# Designing a nanobody against a DUF4258 domain-containing protein

The target is a DUF4258 domain-containing protein from an unclassified Candidatus Rokubacteria.

Target sequence, numbered from its first residue: MILCVEPIRFTRHARNRMRRYRIGDALAEDAVRSADWEEPTVSGRLNCWKRVAERFLRVTVREEPERIVVISAVFKRQPPAGSAHP

Starting nanobody, also numbered straight along the chain: QVQLQESGGGLVQAGGSLRLSCAASGNIDSNWAMGWYRQAPGKEREFVAGITSGGATYADSVKGRFTISRDNAKNTVYLQMNSLKPEDTAVYYCAAADLKDEDEYWGQGTQVTVSS

Here is the predicted structure of the unmutated complex.
Amino acid sequence: MILCVEPIRFTRHARNRMRRYRIGDALAEDAVRSADWEEPTVSGRLNCWKRVAERFLRVTVREEPERIVVISAVFKRQPPAGSAHP
Amino acid sequence: QVQLQESGGGLVQAGGSLRLSCAASGNIDSNWAMGWYRQAPGKEREFVAGITSGGATYADSVKGRFTISRDNAKNTVYLQMNSLKPEDTAVYYCAAADLKDEDEYWGQGTQVTVSS
Repeated sequence: MILCVEPIRFTRHARNRMRRYRIGDALAEDAVRSADWEEPTVSGRLNCWKRVAERFLRVTVREEPERIVVISAVFKRQPPAGSAHP
Repeated sequence: QVQLQESGGGLVQAGGSLRLSCAASGNIDSNWAMGWYRQAPGKEREFVAGITSGGATYADSVKGRFTISRDNAKNTVYLQMNSLKPEDTAVYYCAAADLKDEDEYWGQGTQVTVSS
């Protein structure tokens, strides 16, 4: 039996967002690997959500055959509830 | 910015059909993703369907029953819901996303109620 752990890579855009929101690599990787919940996006990607204190970290990834690519990361004050407004 | 307006919700008997529409206005084009989420009472929001120029994606619970389509000239996305079940009862939210940065825009939602 072979266990595969796909490496996580970050786009330049994701890196810029993480810097602006002060999201460290370890926190983003934790959201990807052990999300509190996941949801597909209308764009065919995957949102990985993690509660972090009073905020919610959303990490958006593109799954590729041999790696996971982080496209964006952002802190939100509300979870993805149906009552949330944009 | 982008505004989304859903329409087409309502009350329908199980086995029936409804067609939802979502018209987008503002700085949006055919390269954006559009689609639908739903939230039933007491449950978490769930993805229903999405569409890009590369095609459509569906949640397993709706495959074969729901069809998403898009009219790029009108910046409008549609959800054809057939063979409706009571468990499809939810508020349906239209969403649009700019593929470059995944900023999402949301409608106010439209209620779909499927009676048994």

The structures and the binding effects described here are all computed predictions; none has been measured.

## CDR3 beside H13, R17 and R45

What happens if D101 in CDR3, the nanobody's third binding loop, becomes tryptophan? In the starting design, D101 lies against the target's H13 and forms a salt bridge, a pairing of opposite charges, with the target's R17. D101W trades that small acid for a large, neutral aromatic.

The substituted design is predicted to bind more weakly, so the starting design remains the running best. The model settles on no dependable placement for W101, so its new contacts can't be read. A likely reason is the lost negative charge, since tryptophan cannot pair with R17.

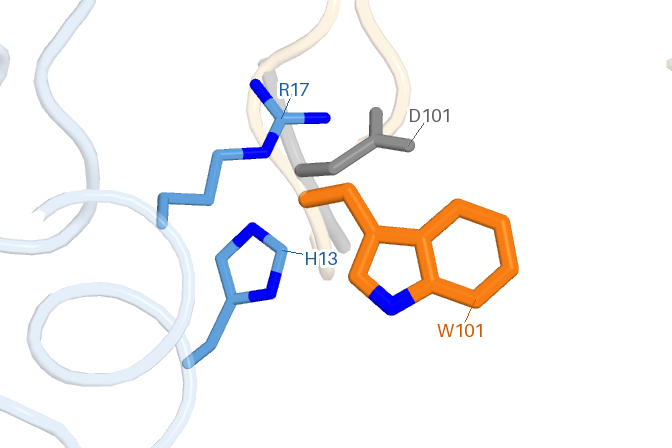
Close-up of D101W, with the old side chain in gray, the new one in orange and the target's H13 and R17 in blue. Here and below, any dashes link polar atoms that lie close in one sampled model; the text follows the consensus of the predictions, so the two can differ.

What if two loops change together, as G54H/L99S? G54, in CDR2, has no lasting contact with the target. L99, in CDR3, rests against the target's S43, and its backbone hydrogen-bonds to the target's R45.

This design outperforms the starting one in silico and becomes the running best, carrying both substitutions forward. S99 keeps the backbone bond to R45 but gives up the contact with S43, while H54 still finds no lasting partner. Around them, the binder's E44 now meets A84, K100 meets H13, and D101 moves from H13 to T41. Serine may suit this polar spot better than leucine, but the pair was not separated.

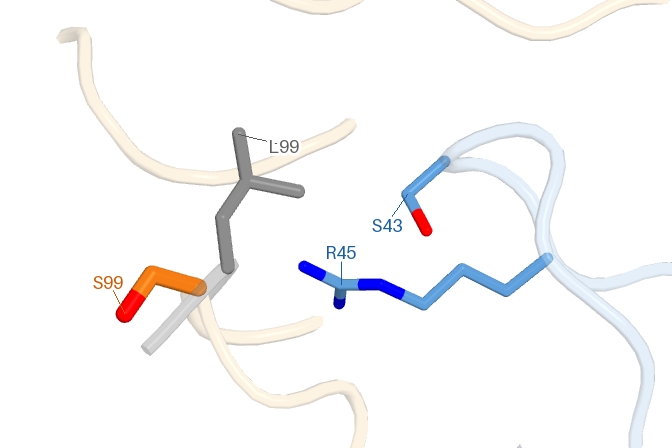
Close-up of L99S, with the target's S43 and R45.

Can the same loop take M34I/S99Y/D101K? M34, in CDR1, only grazes the target's V42, and S99 offers its backbone bond to R45. D101 now does much more: it hydrogen-bonds to the target's T41 and S43, touches T41 and T60, forms a salt bridge with R45, and bonds through its backbone to R58.

Predicted affinity falls by a large margin, and the running best is unchanged. None of the three new residues gets a trustworthy placement. Lysine at 101 probably hurts, because it sets a positive charge near the target's positive R45, though the other two changes could share the blame.

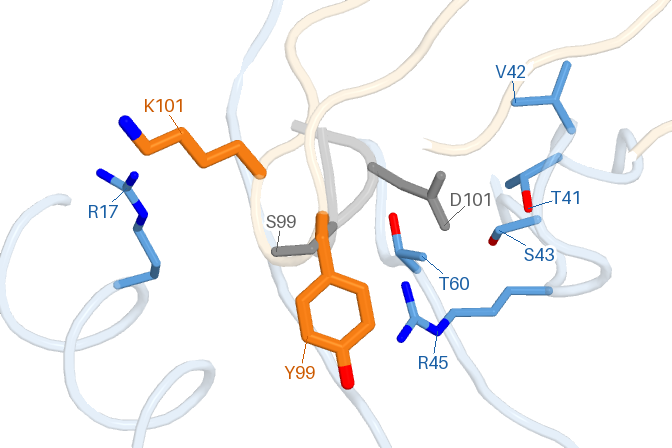
Close-up of S99Y and D101K, laid onto the earlier design's pose, with the target's R17, T41, V42, S43, R45 and T60.

Would an acid at 99 do better, in A95F/S99E? A95, at the base of CDR3, lightly touches the target's V42. S99 still holds R45 through its backbone.

The design is far inferior by the score and is set aside. On paper, a glutamate near R45 looks attractive, yet the model gives neither new side chain a reliable position. Phenylalanine is much larger than alanine and may not fit at 95, but the two effects cannot be told apart.

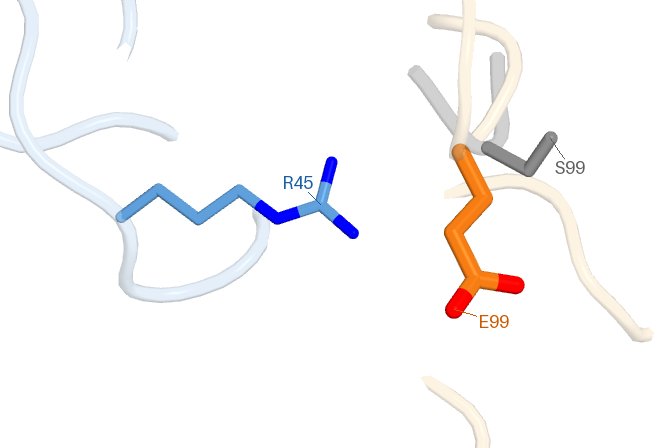
Close-up of S99E, with the target's R45.

## CDR2 and CDR1 along V42, S43 and G44

What does T57N do by itself? T57 sits in CDR2, where it makes only slight contact with the target's G44.

Predicted affinity rises, and N57 joins the running best. Asparagine reaches lightly across T41, V42, S43 and G44. Elsewhere, the binder's Q39 regains a hydrogen bond to the backbone of G82, F47 touches V42, and E102 touches R17. With one substitution, the gain belongs to T57N, probably because the larger polar side chain covers more of this stretch.

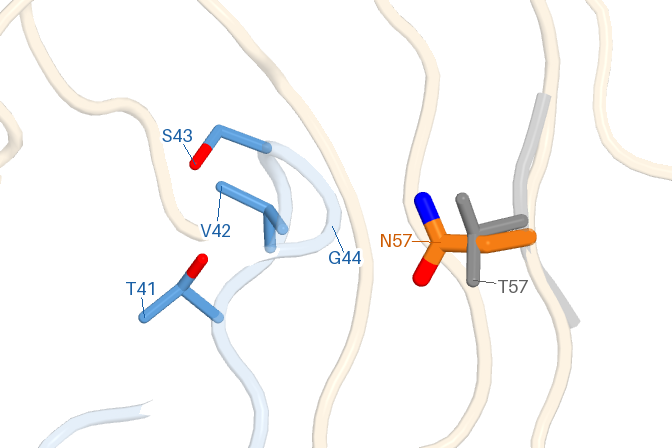
Close-up of T57N, with the target's T41, V42, S43 and G44.

How does the interface respond to G35M/S99Q/K100N? G35, in CDR1, brushes V42. S99 has its backbone bond to R45, and K100 lies against H13.

The trio underperforms in silico, so the running best stands. Taken singly, the new contacts look respectable: M35 rests on V42 and S43, Q99 keeps the backbone bond, and N100 adds a hydrogen bond to H13. But the whole pose shifts, and the binder's A33 loses its contacts with V42 and S43. The bulk of methionine in place of glycine is one plausible cause, not a proven one.

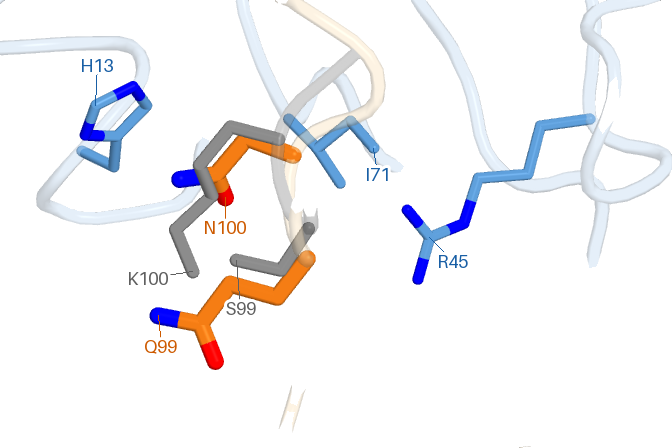
Close-up of S99Q and K100N, with the target's H13, R45 and I71.

Can the side chains facing V42 and S43 be trimmed, as in A33G/T52S? A33, in CDR1, sits against both residues, while T52, in CDR2, sits against S43.

The score is essentially level with the running best, and neither substitution is carried forward. G33 now only skims V42 and S43, while S52 still meets S43. The binder's D101 swaps its salt bridge with R45 for one with R17. Both replacements are small, like the originals, which may be why so little changes overall.

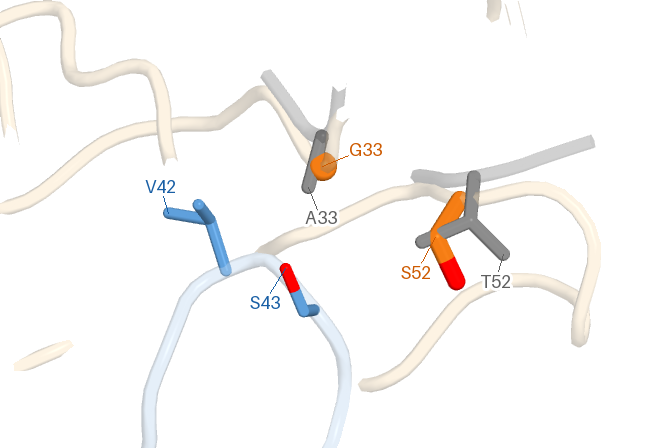
Close-up of A33G and T52S, with the target's V42 and S43.

What about I51V/T52M, which shortens one CDR2 residue and lengthens its neighbor? I51 forms a backbone-to-backbone hydrogen bond with V42, and T52 rests against S43.

This design is predicted to bind much more weakly, and the running best holds. M52 still meets S43, but V51 has only a glancing contact with V42 and its backbone bond is gone. Losing that bond may explain part of the drop, though methionine cannot be cleared.

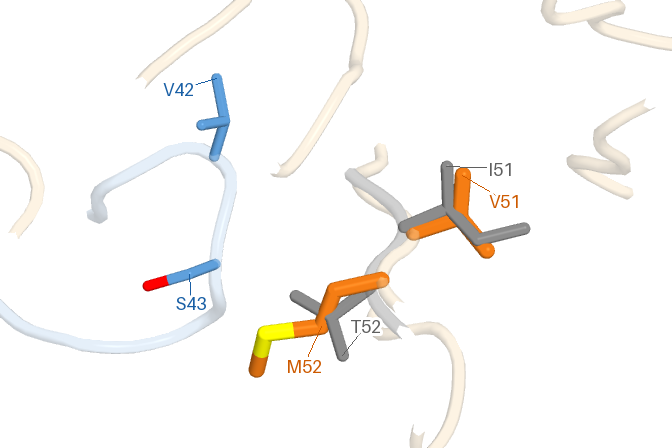
Close-up of I51V and T52M, with the target's V42 and S43.

## CDR3's acids and their neighbors

What if two CDR3 acids change along with CDR1, in A33M/E102T/E104D? A33 touches V42 and S43. E102 is busy: it hydrogen-bonds to H13 and S72, lies against H13, R17 and S72, forms a salt bridge with R17, and bonds through its backbone to R58. E104 has a salt bridge with R58.

The trio is far inferior by the score and goes no further. The prediction no longer places any of the three residues with confidence. Threonine carries no charge to offer R17, which probably matters, but the larger M33 and the shorter D104 are confounding changes.

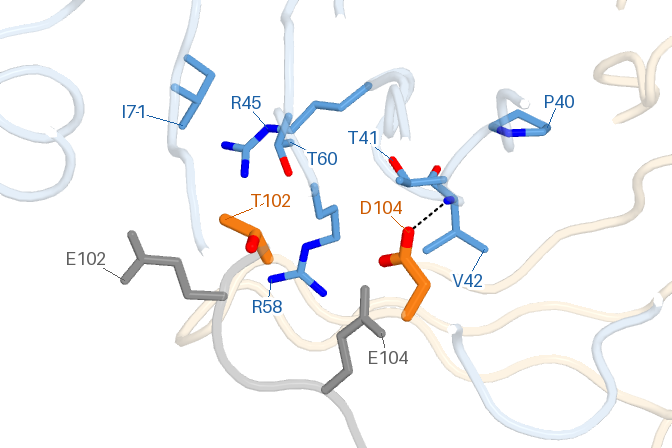
Close-up of E102T and E104D, with the target's P40, T41, V42, R45, R58, T60 and I71.

Can greasy side chains serve instead, as A97I/E102I? A97, in CDR3, lightly touches V42, while E102 has the full set of contacts just described.

Predicted affinity falls, and the running best is kept. I97 gains a real contact with V42, and I102 still leans on H13 and R17. Gone, however, are E102's salt bridge and hydrogen bonds, along with the backbone bonds made by the binder's I51 and S99. The likeliest reason is that isoleucine can touch R17 but cannot answer its charge.

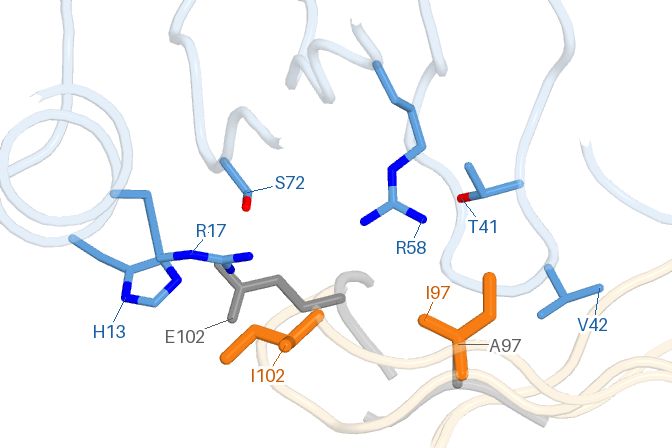
Close-up of A97I and E102I, with the target's H13, R17, T41, V42, R58 and S72.

Does E104 need its charge, when N31D/E104M removes it? N31, in CDR1, has no lasting contact with the target, and E104 pairs with R58.

The design is predicted to bind more weakly and is not adopted. D31 is as uninvolved as N31 was. M104 rests on T41 instead of pairing with R58, and the binder's R45 loses its salt bridge with the target's E39. Methionine's lack of charge fits the result, although N31D came along with it.

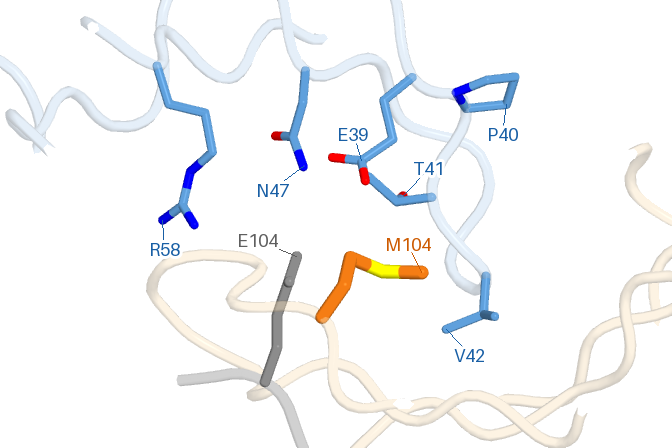
Close-up of E104M, with the target's E39, P40, T41, V42, N47 and R58.

What follows from N31D/T52S/K100Y? N31 is still without a partner, T52 rests on S43, and K100 lies against H13.

This design is superior by the score and becomes the running best, carrying D31, S52 and Y100. Y100 keeps the contact with H13, S52 merely grazes S43, and D31 remains unattached. Nearby, N57 now hydrogen-bonds to the backbone of G44. An aromatic ring beside H13 is a sensible source of the gain, but the substitutions were made together, so this remains an inference.

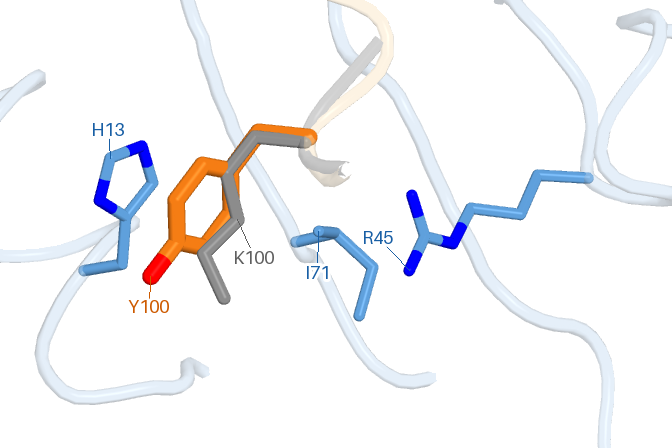
Close-up of K100Y, with the target's H13, R45 and I71.

Can the acid at 102 be shorter, in A33G/E102D? A33 sits against V42 and S43, and E102 still serves H13, R17, S72 and R58.

Predicted affinity rises, and both substitutions enter the running best. D102 keeps the salt bridge with R17, the hydrogen bonds to H13 and S72, and the backbone bond to R58, though it no longer rests on H13 or S72. G33 only skims its neighbors, and the binder's R45 gains a backbone-to-backbone bond with G82. Aspartate preserves the charge in a smaller side chain, which may help. The contacts do not show which substitution earns the gain.

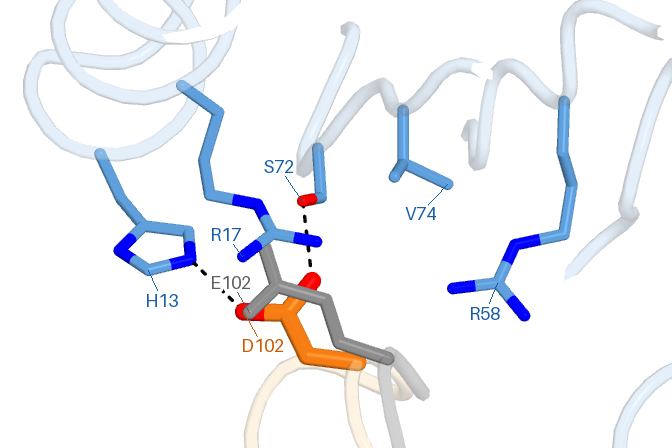
Close-up of E102D, with the target's H13, R17, R58, S72 and V74.

## The framework of CDR1 and CDR2 against V42

Is I51L a meaningful change? I51 holds V42 through a backbone-to-backbone hydrogen bond.

The score hardly moves, and I51 stays in the running best. L51 makes the same bond. Leucine and isoleucine are similar in size and equally nonpolar, so a near tie is unsurprising.

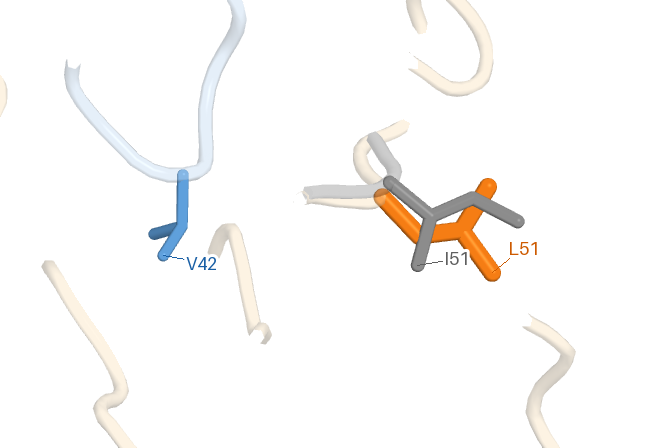
Close-up of I51L, with the target's V42.

How do S52M/A97H/Y100H fare? S52 now rests on S43, A97 lightly touches V42, and Y100 sits against H13.

Predicted affinity drops steeply, and the running best is untouched. The model commits to no position for any of the new residues. Histidine is a smaller ring than tyrosine, and both other substitutions add bulk where the side chain was small. Which one does the damage is left open.

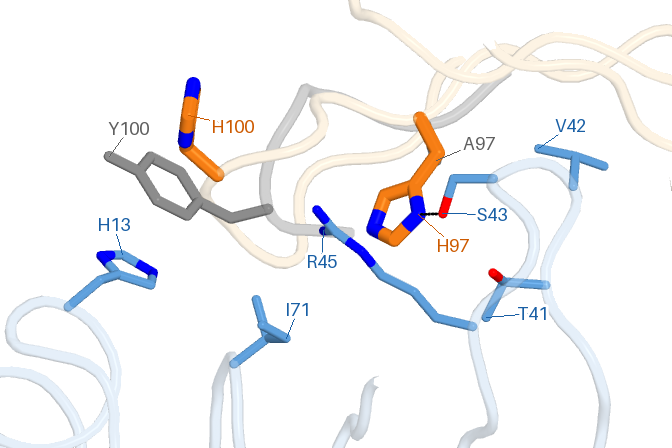
Close-up of A97H and Y100H, with the target's H13, T41, V42, S43, R45 and I71.

Could a longer polar side chain fill the space at 33, as G33Q? G33 only skims V42 and S43.

On its own, this substitution makes the design far inferior by the score, so G33 remains. Q33 does gain a contact and a hydrogen bond with S43. Yet the binder's Y37 moves its hydrogen bond from the backbone of P40 to that of T41 and leaves E39, while Q39 loses its bond to G82. Glutamine's size probably disturbs the neighbors at a cost that one new bond does not repay.

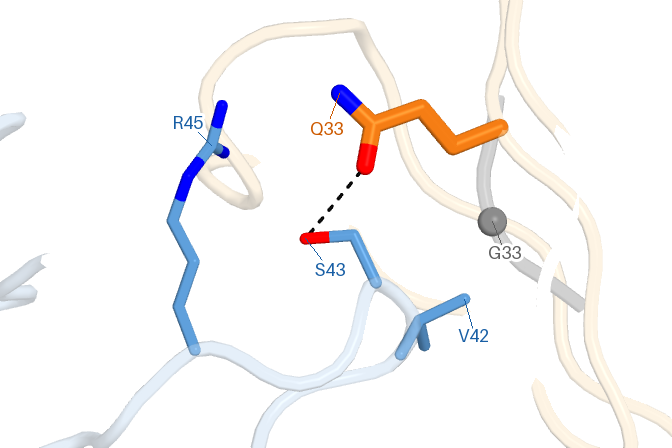
Close-up of G33Q, with the target's V42, S43 and R45.

## CDR3's acids and the arginines

Can an aromatic replace the acid at 102, as D102Y? D102 has its salt bridge with R17, hydrogen bonds to H13 and S72, and a backbone bond to R58.

The design underperforms in silico, and D102 is retained. Y102 lies against R17 and V74 and keeps the backbone bond, but the salt bridge and both side-chain hydrogen bonds are gone. This single substitution suggests that contact with R17 is a poor substitute for an opposite charge.

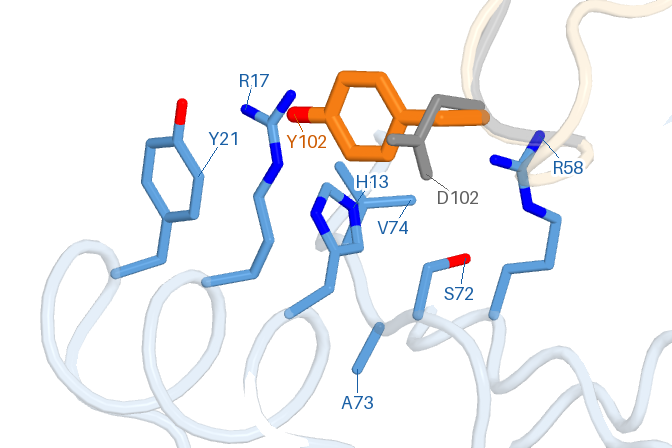
Close-up of D102Y, with the target's H13, R17, Y21, R58, S72, A73 and V74.

Is polarity without charge enough, in I51F/S52D/D102N? I51 contributes its backbone bond to V42, S52 touches S43, and D102 contacts H13, R17, S72 and R58.

The trio is predicted to bind far more weakly, and the running best stands. None of the new side chains is placed reliably. Asparagine is close to aspartate in size but neutral, so a lost pairing with R17 is a fair suspicion. The larger F51 and the charged D52 prevent a firm verdict.

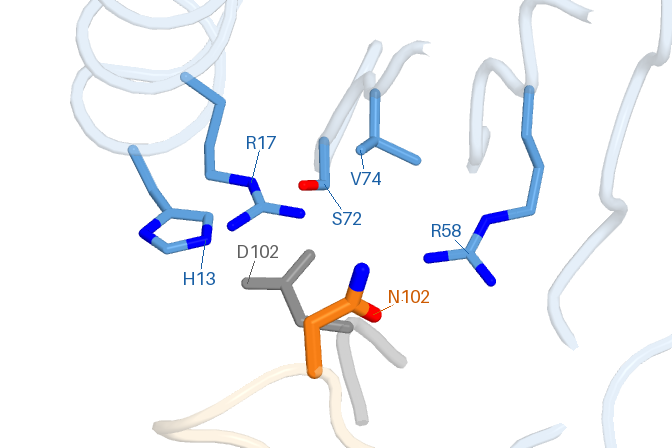
Close-up of D102N, laid onto the earlier design's pose, with the target's H13, R17, R58, S72 and V74.

What if three contact positions turn greasy, in G33L/N57M/D101L? G33 skims V42 and S43, and N57 rests on G44. D101 hydrogen-bonds to T41 and S43, touches T41 and T60, pairs with R45, and bonds through its backbone to R58.

The score falls far below the running best, and all three substitutions are dropped. No dependable placement emerges for them. Leucine at 101 cannot pair with R45, which likely contributes, as may the added bulk at 33.

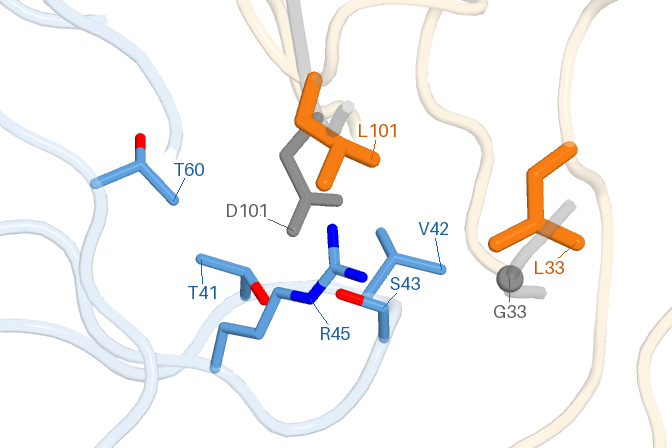
Close-up of G33L and D101L, with the target's T41, V42, S43, R45 and T60.

The overall best is therefore the design with A33G/E102D added, which also carries N31D, T52S, G54H, T57N, L99S and K100Y. It is predicted to bind far more tightly than the starting nanobody.

Best design: QVQLQESGGGLVQAGGSLRLSCAASGNIDSDWGMGWYRQAPGKEREFVAGISSHGANYADSVKGRFTISRDNAKNTVYLQMNSLKPEDTAVYYCAAADSYDDDEYWGQGTQVTVSS

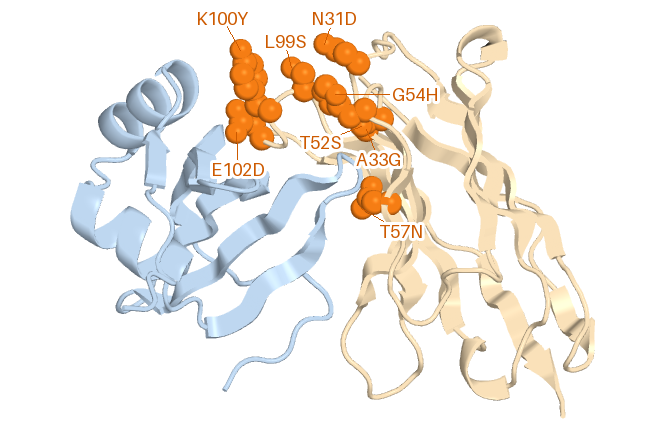
The whole final complex, with the target in pale blue, the binder in pale orange and the side chains that differ from the start as orange spheres.

## What this target wants from a binder

The predictions favor acids in CDR3, facing the target's arginines. At 101, aspartate pairs with R45 in the best design; tryptophan alone scores worse, and lysine and leucine appear only in designs that fall far behind. At 102, a short acid that pairs with R17 and bonds to H13 and S72 is favored. Tyrosine alone is worse there, and threonine, isoleucine and asparagine all sit in losing combinations. E104 pairs with R58 in earlier designs, but that contact is absent from the final set, so its importance is less certain.

Beside H13, tyrosine at 100 looks favorable, though it was never tested alone. At 99, serine accompanies a gain, while tyrosine, glutamate and glutamine accompany losses; its backbone bond to R45 seems worth keeping.

Along V42 to G44, the predictions favor small residues at 33 and 52. Glutamine alone at 33 is costly, and methionine at 52 appears twice, both times in designs that fall far behind. Isoleucine or leucine serves equally well at 51, where the backbone bond to V42 matters more than the exact side chain. Asparagine at 57 is the clearest single gain.

The framework contributes too: in the final model, the binder's R45 pairs with the target's E39, Y37 and F47 cover P40 and V42, and Q39 bonds to the backbone of G82. What the predictions advise against is neutral or positive side chains in place of the acids at 101 and 102, and bulk at 33. A new contact is no guarantee of a better score if it disturbs these partners.